# Designing a minibinder against the N-terminal Ras-GEF domain of Son of sevenless

The target is the N-terminal Ras-GEF domain of the Son of sevenless homolog from Caenorhabditis elegans. The site is a mostly helical surface bordered by loops, and the binder is an 80-residue miniprotein.

Target sequence: GIPVIKCGTVLKLIERLTYHSYTDSKYILTFLISYRSFCTPNDLFSLLLERFNIPTPKKLQQPKQGGGPLAGRYDTVQSHGLSAISSSSCINPLCEQKFRKEFQQPIQLRVLSVINQWVKLHWYDFQCDPVLLDALELFLNRCCDPREGLSKQHKKFCKTILALIEKRV

Starting binder: MERIRRMLIAARVRRGGSVFVDFALIERKLELLRREAERRGLSLDEKADFIQEVFNASSPDFTVHKGYARAAARVLLALQ

In silico complex, binder last:
Amino acid sequence: GIPVIKCGTVLKLIERLTYHSYTDSKYILTFLISYRSFCTPNDLFSLLLERFNIPTPKKLQQPKQGGGPLAGRYDTVQSHGLSAISSSSCINPLCEQKFRKEFQQPIQLRVLSVINQWVKLHWYDFQCDPVLLDALELFLNRCCDPREGLSKQHKKFCKTILALIEKRV
Amino acid sequence: MERIRRMLIAARVRRGGSVFVDFALIERKLELLRREAERRGLSLDEKADFIQEVFNASSPDFTVHKGYARAAARVLLALQ
């Protein structure tokens, strides 16, 4: 079942809000009603963006020692050292893809879902703060930029939120 | 009403530069607020006024606008 949070830092609450494996709609609604008692709308936006931009864990990144091309520099003397490099090469791409699919992409979609609910149900935070609204629009538009490499699902969701904002303005 | 205001005192505690939040307490405070509004038979506008007053008393760092309190009341009552 979904863990019950009794006490925690704001960061822990944001992690729960955007958890990769499940959604708690009641928790999201309760959070959005109450968060101003412990952080500002600008704080919330910043924390959501930090969550959206979760970096790939170091263990899934290609090792820097020896550099990618240099990983095989000790190639022929200890020949099956290349087996380790070959295994690392296979594991790294598959592990990175799995991390993106299972953690990064779901978390990013959860962040967009929270933003959607925030705009939909608590418009006054943005209506009263043009700087925050501008920052949100800039973020959403950047996510739609093909150079960012986000999936079609991400871009579609961002366009939906931008359309909602346009209706409110 | 003073009792509910005291129960809605801000749940945040600053510890070593981090904000510690008792979210279970927030959930309980919101439930008590909902029950009191129902007991009083308040209209949506009256609930918004009530919520605004209680939140302002409970949140020293923020002042809650009437329109914002209204949005919170609607979400709290699931009237969307």

All structures and outcomes are computed, with binding judged by a prediction model's score and never measured at the bench. Each round makes substitutions in the current lead, the best design so far. Substituted residues always belong to the binder.

## Round 1: Phe55→Gln

Phe55→Gln, in helix 3, leaves the score about level, so the starting design remains the current lead. The model cannot place either version reliably on the target, which leaves no contacts to compare.

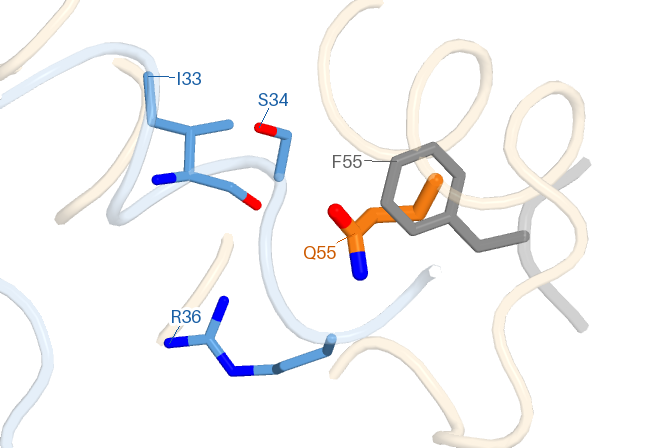
Phe55→Gln near target Ile33, Ser34 and Arg36, with the old side chain gray, the new one orange and target residues blue. Here and below, any dashes link polar atoms that lie close in one sampled model; some don't hold up in repeat predictions, and the text doesn't count them.

## Round 2: Gly67→Met

Gly67→Met, in helix 4, makes little difference to the score and is not kept. Even with this added nonpolar side chain, the binder's position remains uncertain.

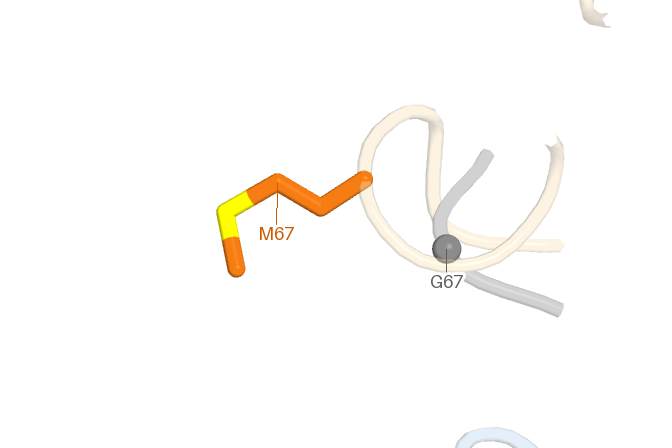
Gly67→Met, with the old binder overlaid on the new pose and no target residue near enough to draw.

## Round 3: Phe55→Gln and Tyr68→Gln

Pairing Phe55→Gln with Tyr68→Gln, in helix 4, roughly ties with the current lead, and neither is retained. Exchanging both aromatic rings for amides still yields no dependable binding mode.

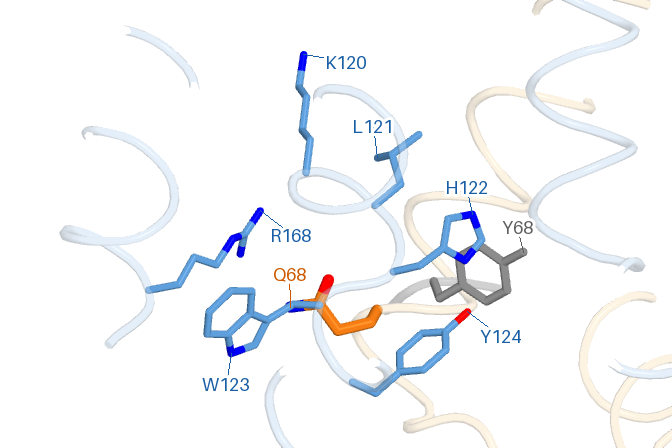
Tyr68→Gln near target Leu121, His122, Trp123 and Tyr124, with the old binder overlaid on the new pose.

## Round 4: Ser18→Glu and Phe62→Tyr

Ser18→Glu in strand 2 and Phe62→Tyr in a loop are together superior by the score, and this design becomes the current lead. The binder now has a credible placement. Its Tyr62 rests against target Arg36 and Thr40, while Glu18 only grazes target Thr9. Tyrosine's fuller contact suggests a larger role, but neither substitution is tested alone.

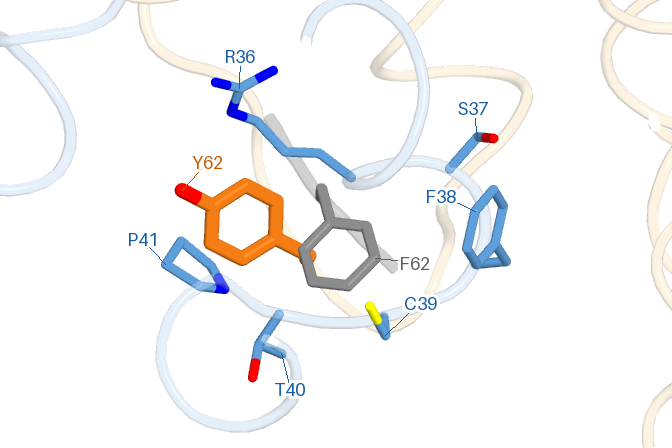
Phe62→Tyr beside target Arg36, Thr40 and Pro41.

## Round 5: Phe20→Tyr, Ile51→Leu and Phe55→Gln

The combination of Phe20→Tyr, Ile51→Leu and Phe55→Gln is inferior by the score and is dropped. In the current lead, Phe20 of strand 2 lies against target Gly8 and Thr9, Phe55 meets target Ile33, and Ile51 of helix 3 has no consistent partner. The variant loses its reliable placement, and this round cannot separate the causes.

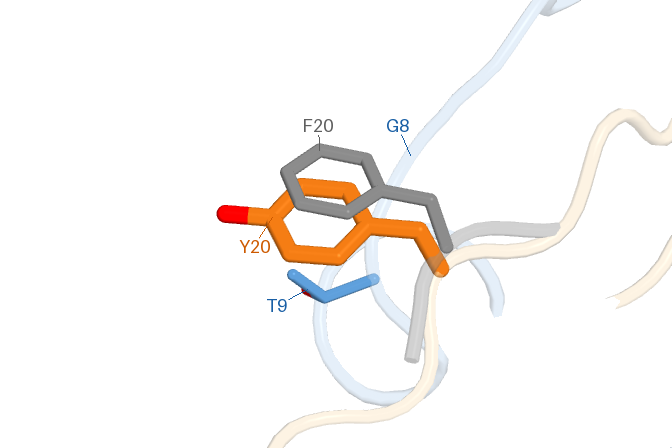
Phe20→Tyr beside target Gly8 and Thr9.

## Round 6: Phe55→Gln

On its own, Phe55→Gln is inferior by the score, so the current lead stands. The ring's contact with target Ile33 is removed, and the binder's position again becomes uncertain. At this stage the interface probably depends on that hydrophobic pairing.

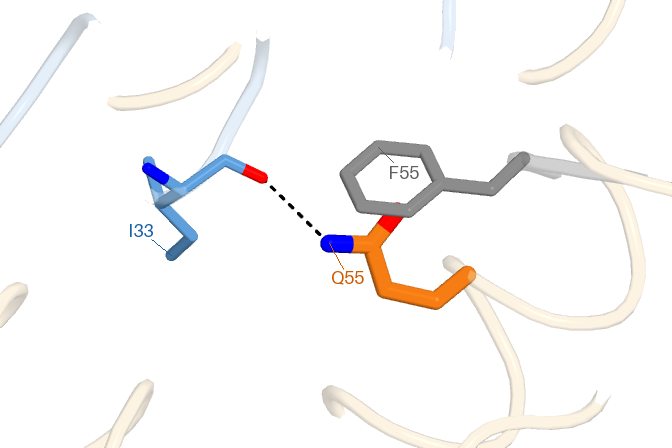
Phe55→Gln beside target Ile33.

## Round 7: Phe55→Gln, His65→Lys and Ala71→Asp

With Phe55→Gln, His65→Lys and Ala71→Asp, the design is superior by the score, and all three carry forward. Gln55 hydrogen-bonds to the backbone of target Ile33 and touches Ser37. In the binder's loop, Lys65 lies against target Tyr124, which histidine only brushed.

In helix 4, Ala71 scarcely reached target Leu121 and His122, whereas Asp71 contacts His122 and hydrogen-bonds to the backbone of target Trp123 and Tyr124. A carboxylate is well suited to accepting bonds from backbone NH groups. The new contacts may anchor the binder enough to make the Phe55 ring dispensable.

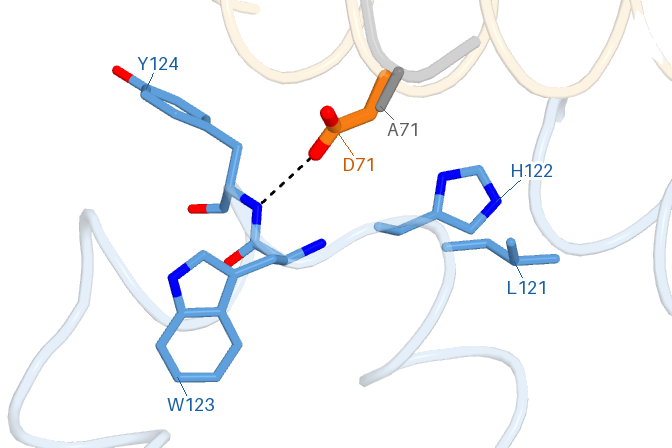
Ala71→Asp beside target Leu121, His122, Trp123 and Tyr124.

## Round 8: Tyr68→Val

Tyr68→Val proves superior by the score and joins the current lead. Valine keeps tyrosine's contacts with target Arg36, Tyr124 and Asp125 but gives up Cys128, which binder Lys65 now reaches. Binder Ser59 stops packing against target Ser37. The large ring appears unnecessary, although the contacts do not clearly explain the gain.

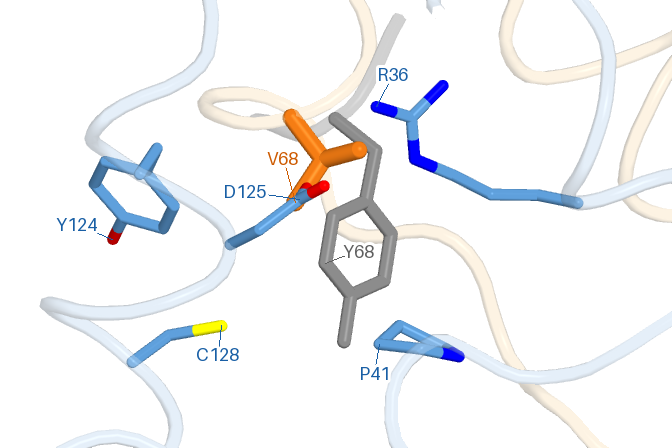
Tyr68→Val among target Arg36, Tyr124, Asp125 and Cys128.

## Round 9: Val68→Gln

Val68→Gln is far inferior by the score, and valine stays. Gln68 touches target Tyr124 but loses Arg36 and Asp125, and the whole binder shifts. Binder Arg12 and Arg14 gain contacts with target Ser37 and Pro3, respectively. Meanwhile, binder Val21 loses its backbone hydrogen bond to target Gly8, and binder Phe20 and Leu30 part from target Thr9 and Ile33. The penalty may reflect this rearrangement more than glutamine's own chemistry.

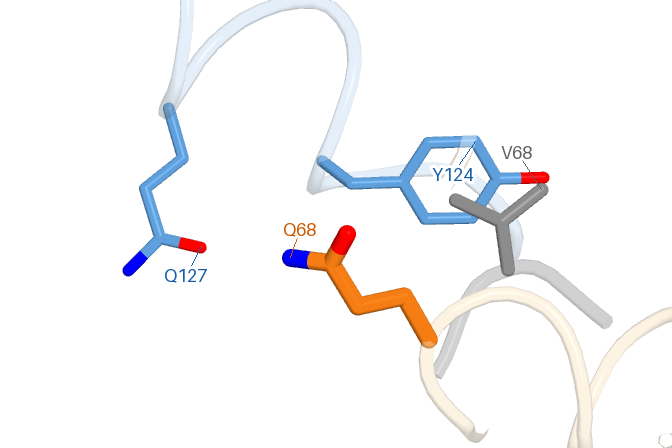
Val68→Gln near target Tyr124 and Gln127, with the old binder overlaid on the new pose.

## Round 10: Ser59→Asn, Ala72→Ser and Leu79→Met

Together, Ser59→Asn, Ala72→Ser and Leu79→Met are superior by the score and are adopted. Loop residue Asn59 preserves serine's hydrogen bond to the backbone of target Arg36 and adds contact with Ser37. Ser72, in helix 4, stays against target Ile33 while its hydroxyl bonds to Arg36. Near the binder's end, Met79 keeps target Leu29 and trades Ile33 for Lys26. The added hydrogen bond plausibly helps, but the gain belongs to the set.

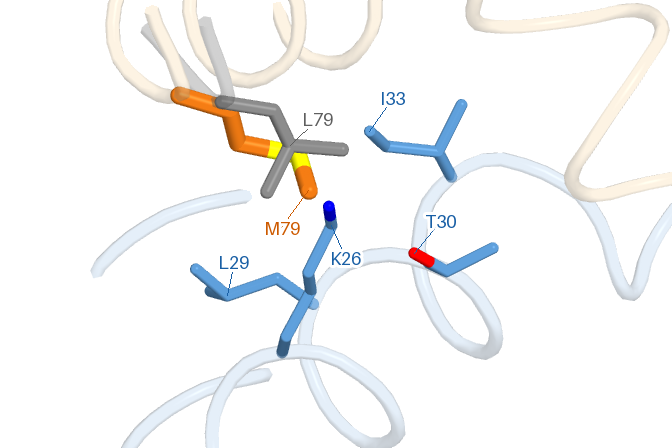
Leu79→Met beside target Lys26, Leu29, Thr30 and Ile33.

## Round 11: Tyr62→Leu

Tyr62→Leu scores on a par with the current lead and is not taken up. Leucine meets the same target residues, Arg36, Thr40 and Pro41, suggesting that this packing does not require a ring. Among other shifts, binder Arg12 and Arg14 approach the similarly charged target Lys6.

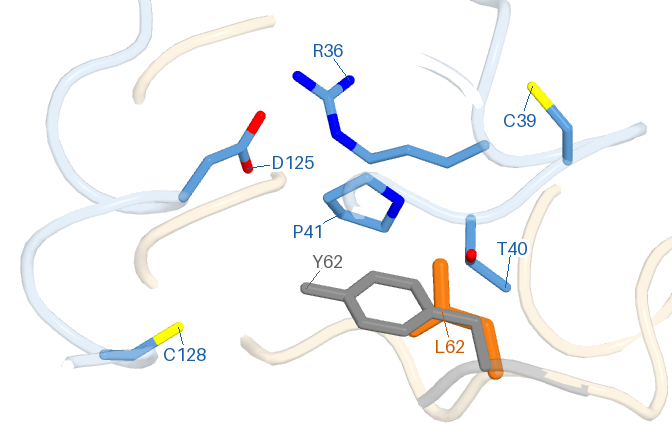
Tyr62→Leu beside target Arg36, Thr40 and Pro41.

## Round 12: Lys47→Val and Val68→Gln

Lys47→Val with Val68→Gln is superior by the score, and both enter the current lead. Position 47, in helix 3, has no persistent target contact before or after. Gln68 gives up target Arg36, keeps Tyr124 and Asp125, reaches Cys128 and hydrogen-bonds to Asp125. The contrast with round 9 may arise from the round 10 substitutions or from an indirect effect of Val47.

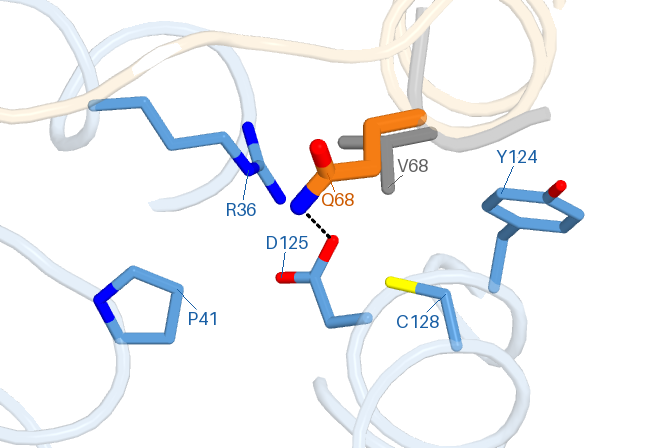
Val68→Gln among target Arg36, Tyr124, Asp125 and Cys128.

## Round 13: Arg15→Val, Ser72→Phe and Val75→Phe

The variant carrying Arg15→Val, Ser72→Phe and Val75→Phe is inferior by the score and is set aside. In strand 1, Val15 loses arginine's contact with target Ile2. In helix 4, both new rings touch target Ile33 and His122, but Phe72 cannot hydrogen-bond to target Arg36 and Phe75 leaves target Leu29. Binder Asp71 also loses its packing against His122, so the rings may crowd this face.

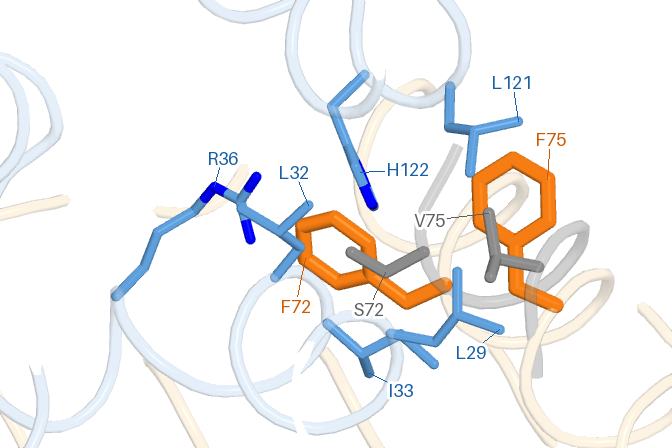
Ser72→Phe and Val75→Phe near target Leu29, Ile33, Arg36, Leu121 and His122.

## Round 14: Ile26→Tyr and Gly67→Ile

Ile26→Tyr plus Gly67→Ile comes out slightly inferior by the score, and neither is kept. In helix 2, position 26 moves from target Phe38 to Ser34 and Ser37. Ile67 settles against target Tyr124, which glycine hardly reached, but binder Lys65 loses that partner. The backbone bond between binder Val21 and target Gly8 also disappears. These losses may narrowly outweigh the new contacts.

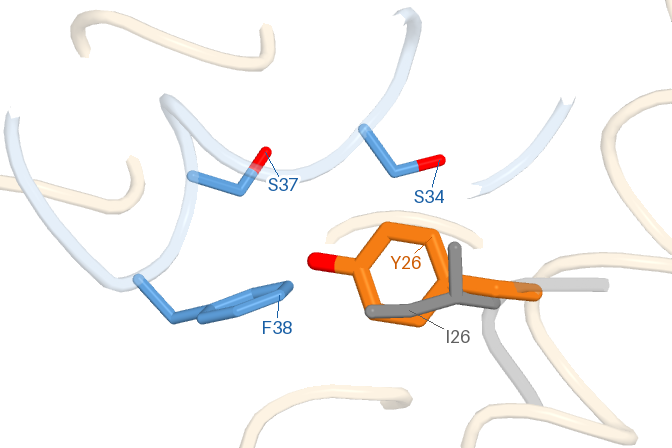
Ile26→Tyr beside target Ser34, Ser37 and Phe38.

## Round 15: Asp71→Tyr

By the score, Asp71→Tyr is far inferior, and aspartate is retained. The substitution removes the carboxylate that bonds to the backbone of target Trp123 and Tyr124, and the model can no longer position the binder with confidence. This supports an anchoring role for Asp71, though tyrosine's bulk may also be at fault.

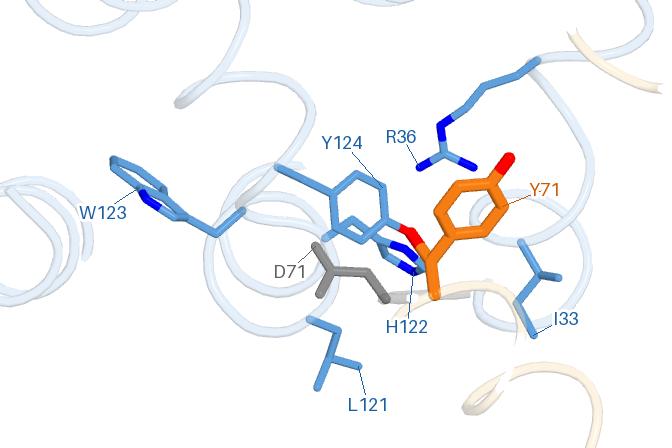
Asp71→Tyr near target His122, Trp123 and Tyr124.

## Round 16: Asp22→Phe

Asp22→Phe leaves the score essentially unchanged and is not carried forward. This loop aspartate only skims target Lys6 and Cys7, and phenylalanine finds no lasting partner. Contacts elsewhere along the target's N-terminal stretch rearrange without evident benefit.

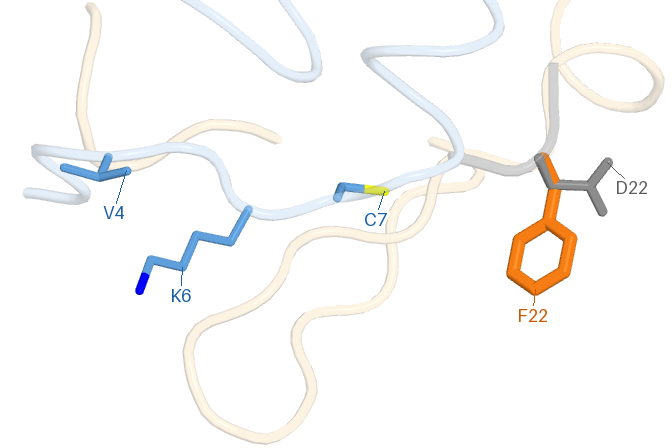
Asp22→Phe near target Val4, Lys6 and Cys7.

## Round 17: Arg12→Val

Arg12→Val, in strand 1, is superior by the score and gives a new current lead. Both side chains lie against target Phe38. Binder Arg14 gains a hydrogen bond to the backbone of target Ser37, and binder Val21 exchanges its bond with target Gly8 for contact with Thr9. Binder Phe20 and Ile26 lose target Thr9 and Phe38, respectively. Valine favors strands and offers a compact nonpolar surface to the ring, which may explain the gain.

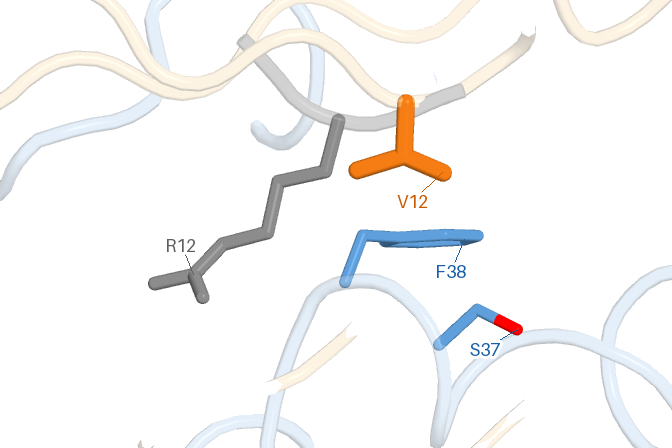
Arg12→Val beside target Ser37 and Phe38.

## Round 18: Gln68→Val

Gln68→Val is about equal by the score, so glutamine remains. Valine gives up target Cys128 and the hydrogen bond to Asp125, and sits against Arg36, Tyr124 and Asp125. Among other changes, binder Glu31 forms a salt bridge with target Lys26. The tie cautions against crediting Gln68 alone for round 12.

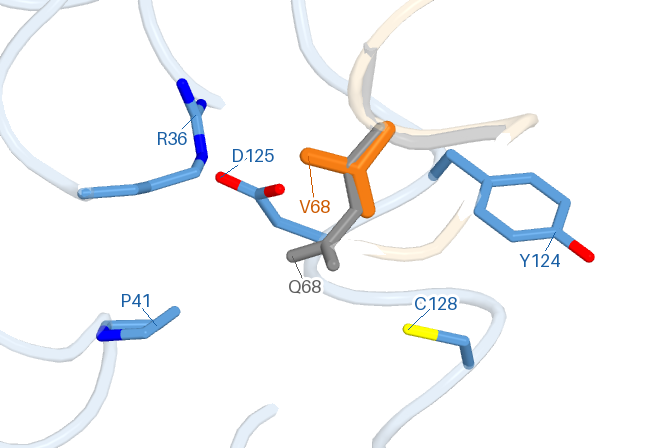
Gln68→Val among target Arg36, Tyr124, Asp125 and Cys128.

## The best design

The round 17 design is the best overall. It is far superior to the start by the score, and its interface is predicted with confidence.

Final binder: MERIRRMLIAAVVRRGGEVFVDFALIERKLELLRREAERRGLSLDEVADFIQEVQNASNPDYTVKKGQARDSARVLLAMQ

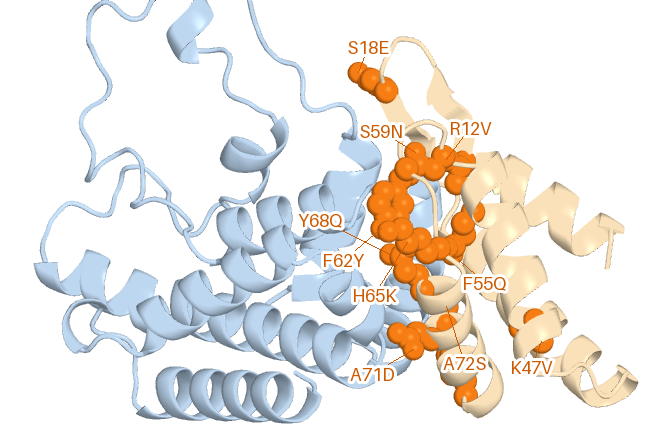
The final complex, with the target pale blue, the binder pale orange and side chains that differ from the start as orange spheres.

## What this target wants from a binder

The predictions favor short or medium polar side chains that bond to the target's backbone. Binder Asp71, against target Trp123 and Tyr124, has the strongest support. Binder Gln55 and Asn59 likewise bond to target Ile33 and Arg36, and the longer Arg14 reaches target Ser37.

They also favor nonpolar packing around those bonds. Binder Val12, Val19 and Val21 cover target Phe38, and binder Phe23 meets target Leu13, Tyr27, Thr30 and Phe31. Binder Val75, Leu76 and Met79 line the patch around target Leu29 and Ile33, beside the small, hydrogen-bonding Ser72. Binder position 62 accepts tyrosine or leucine, and position 68 accepts valine or, depending on the surrounding sequence, glutamine.

The predictions disfavor tyrosine at binder position 71, and removing Phe55 without supporting contacts such as those of Lys65 and Asp71. Large rings at 72 and 75 are also suspect, although they are tested only in combination.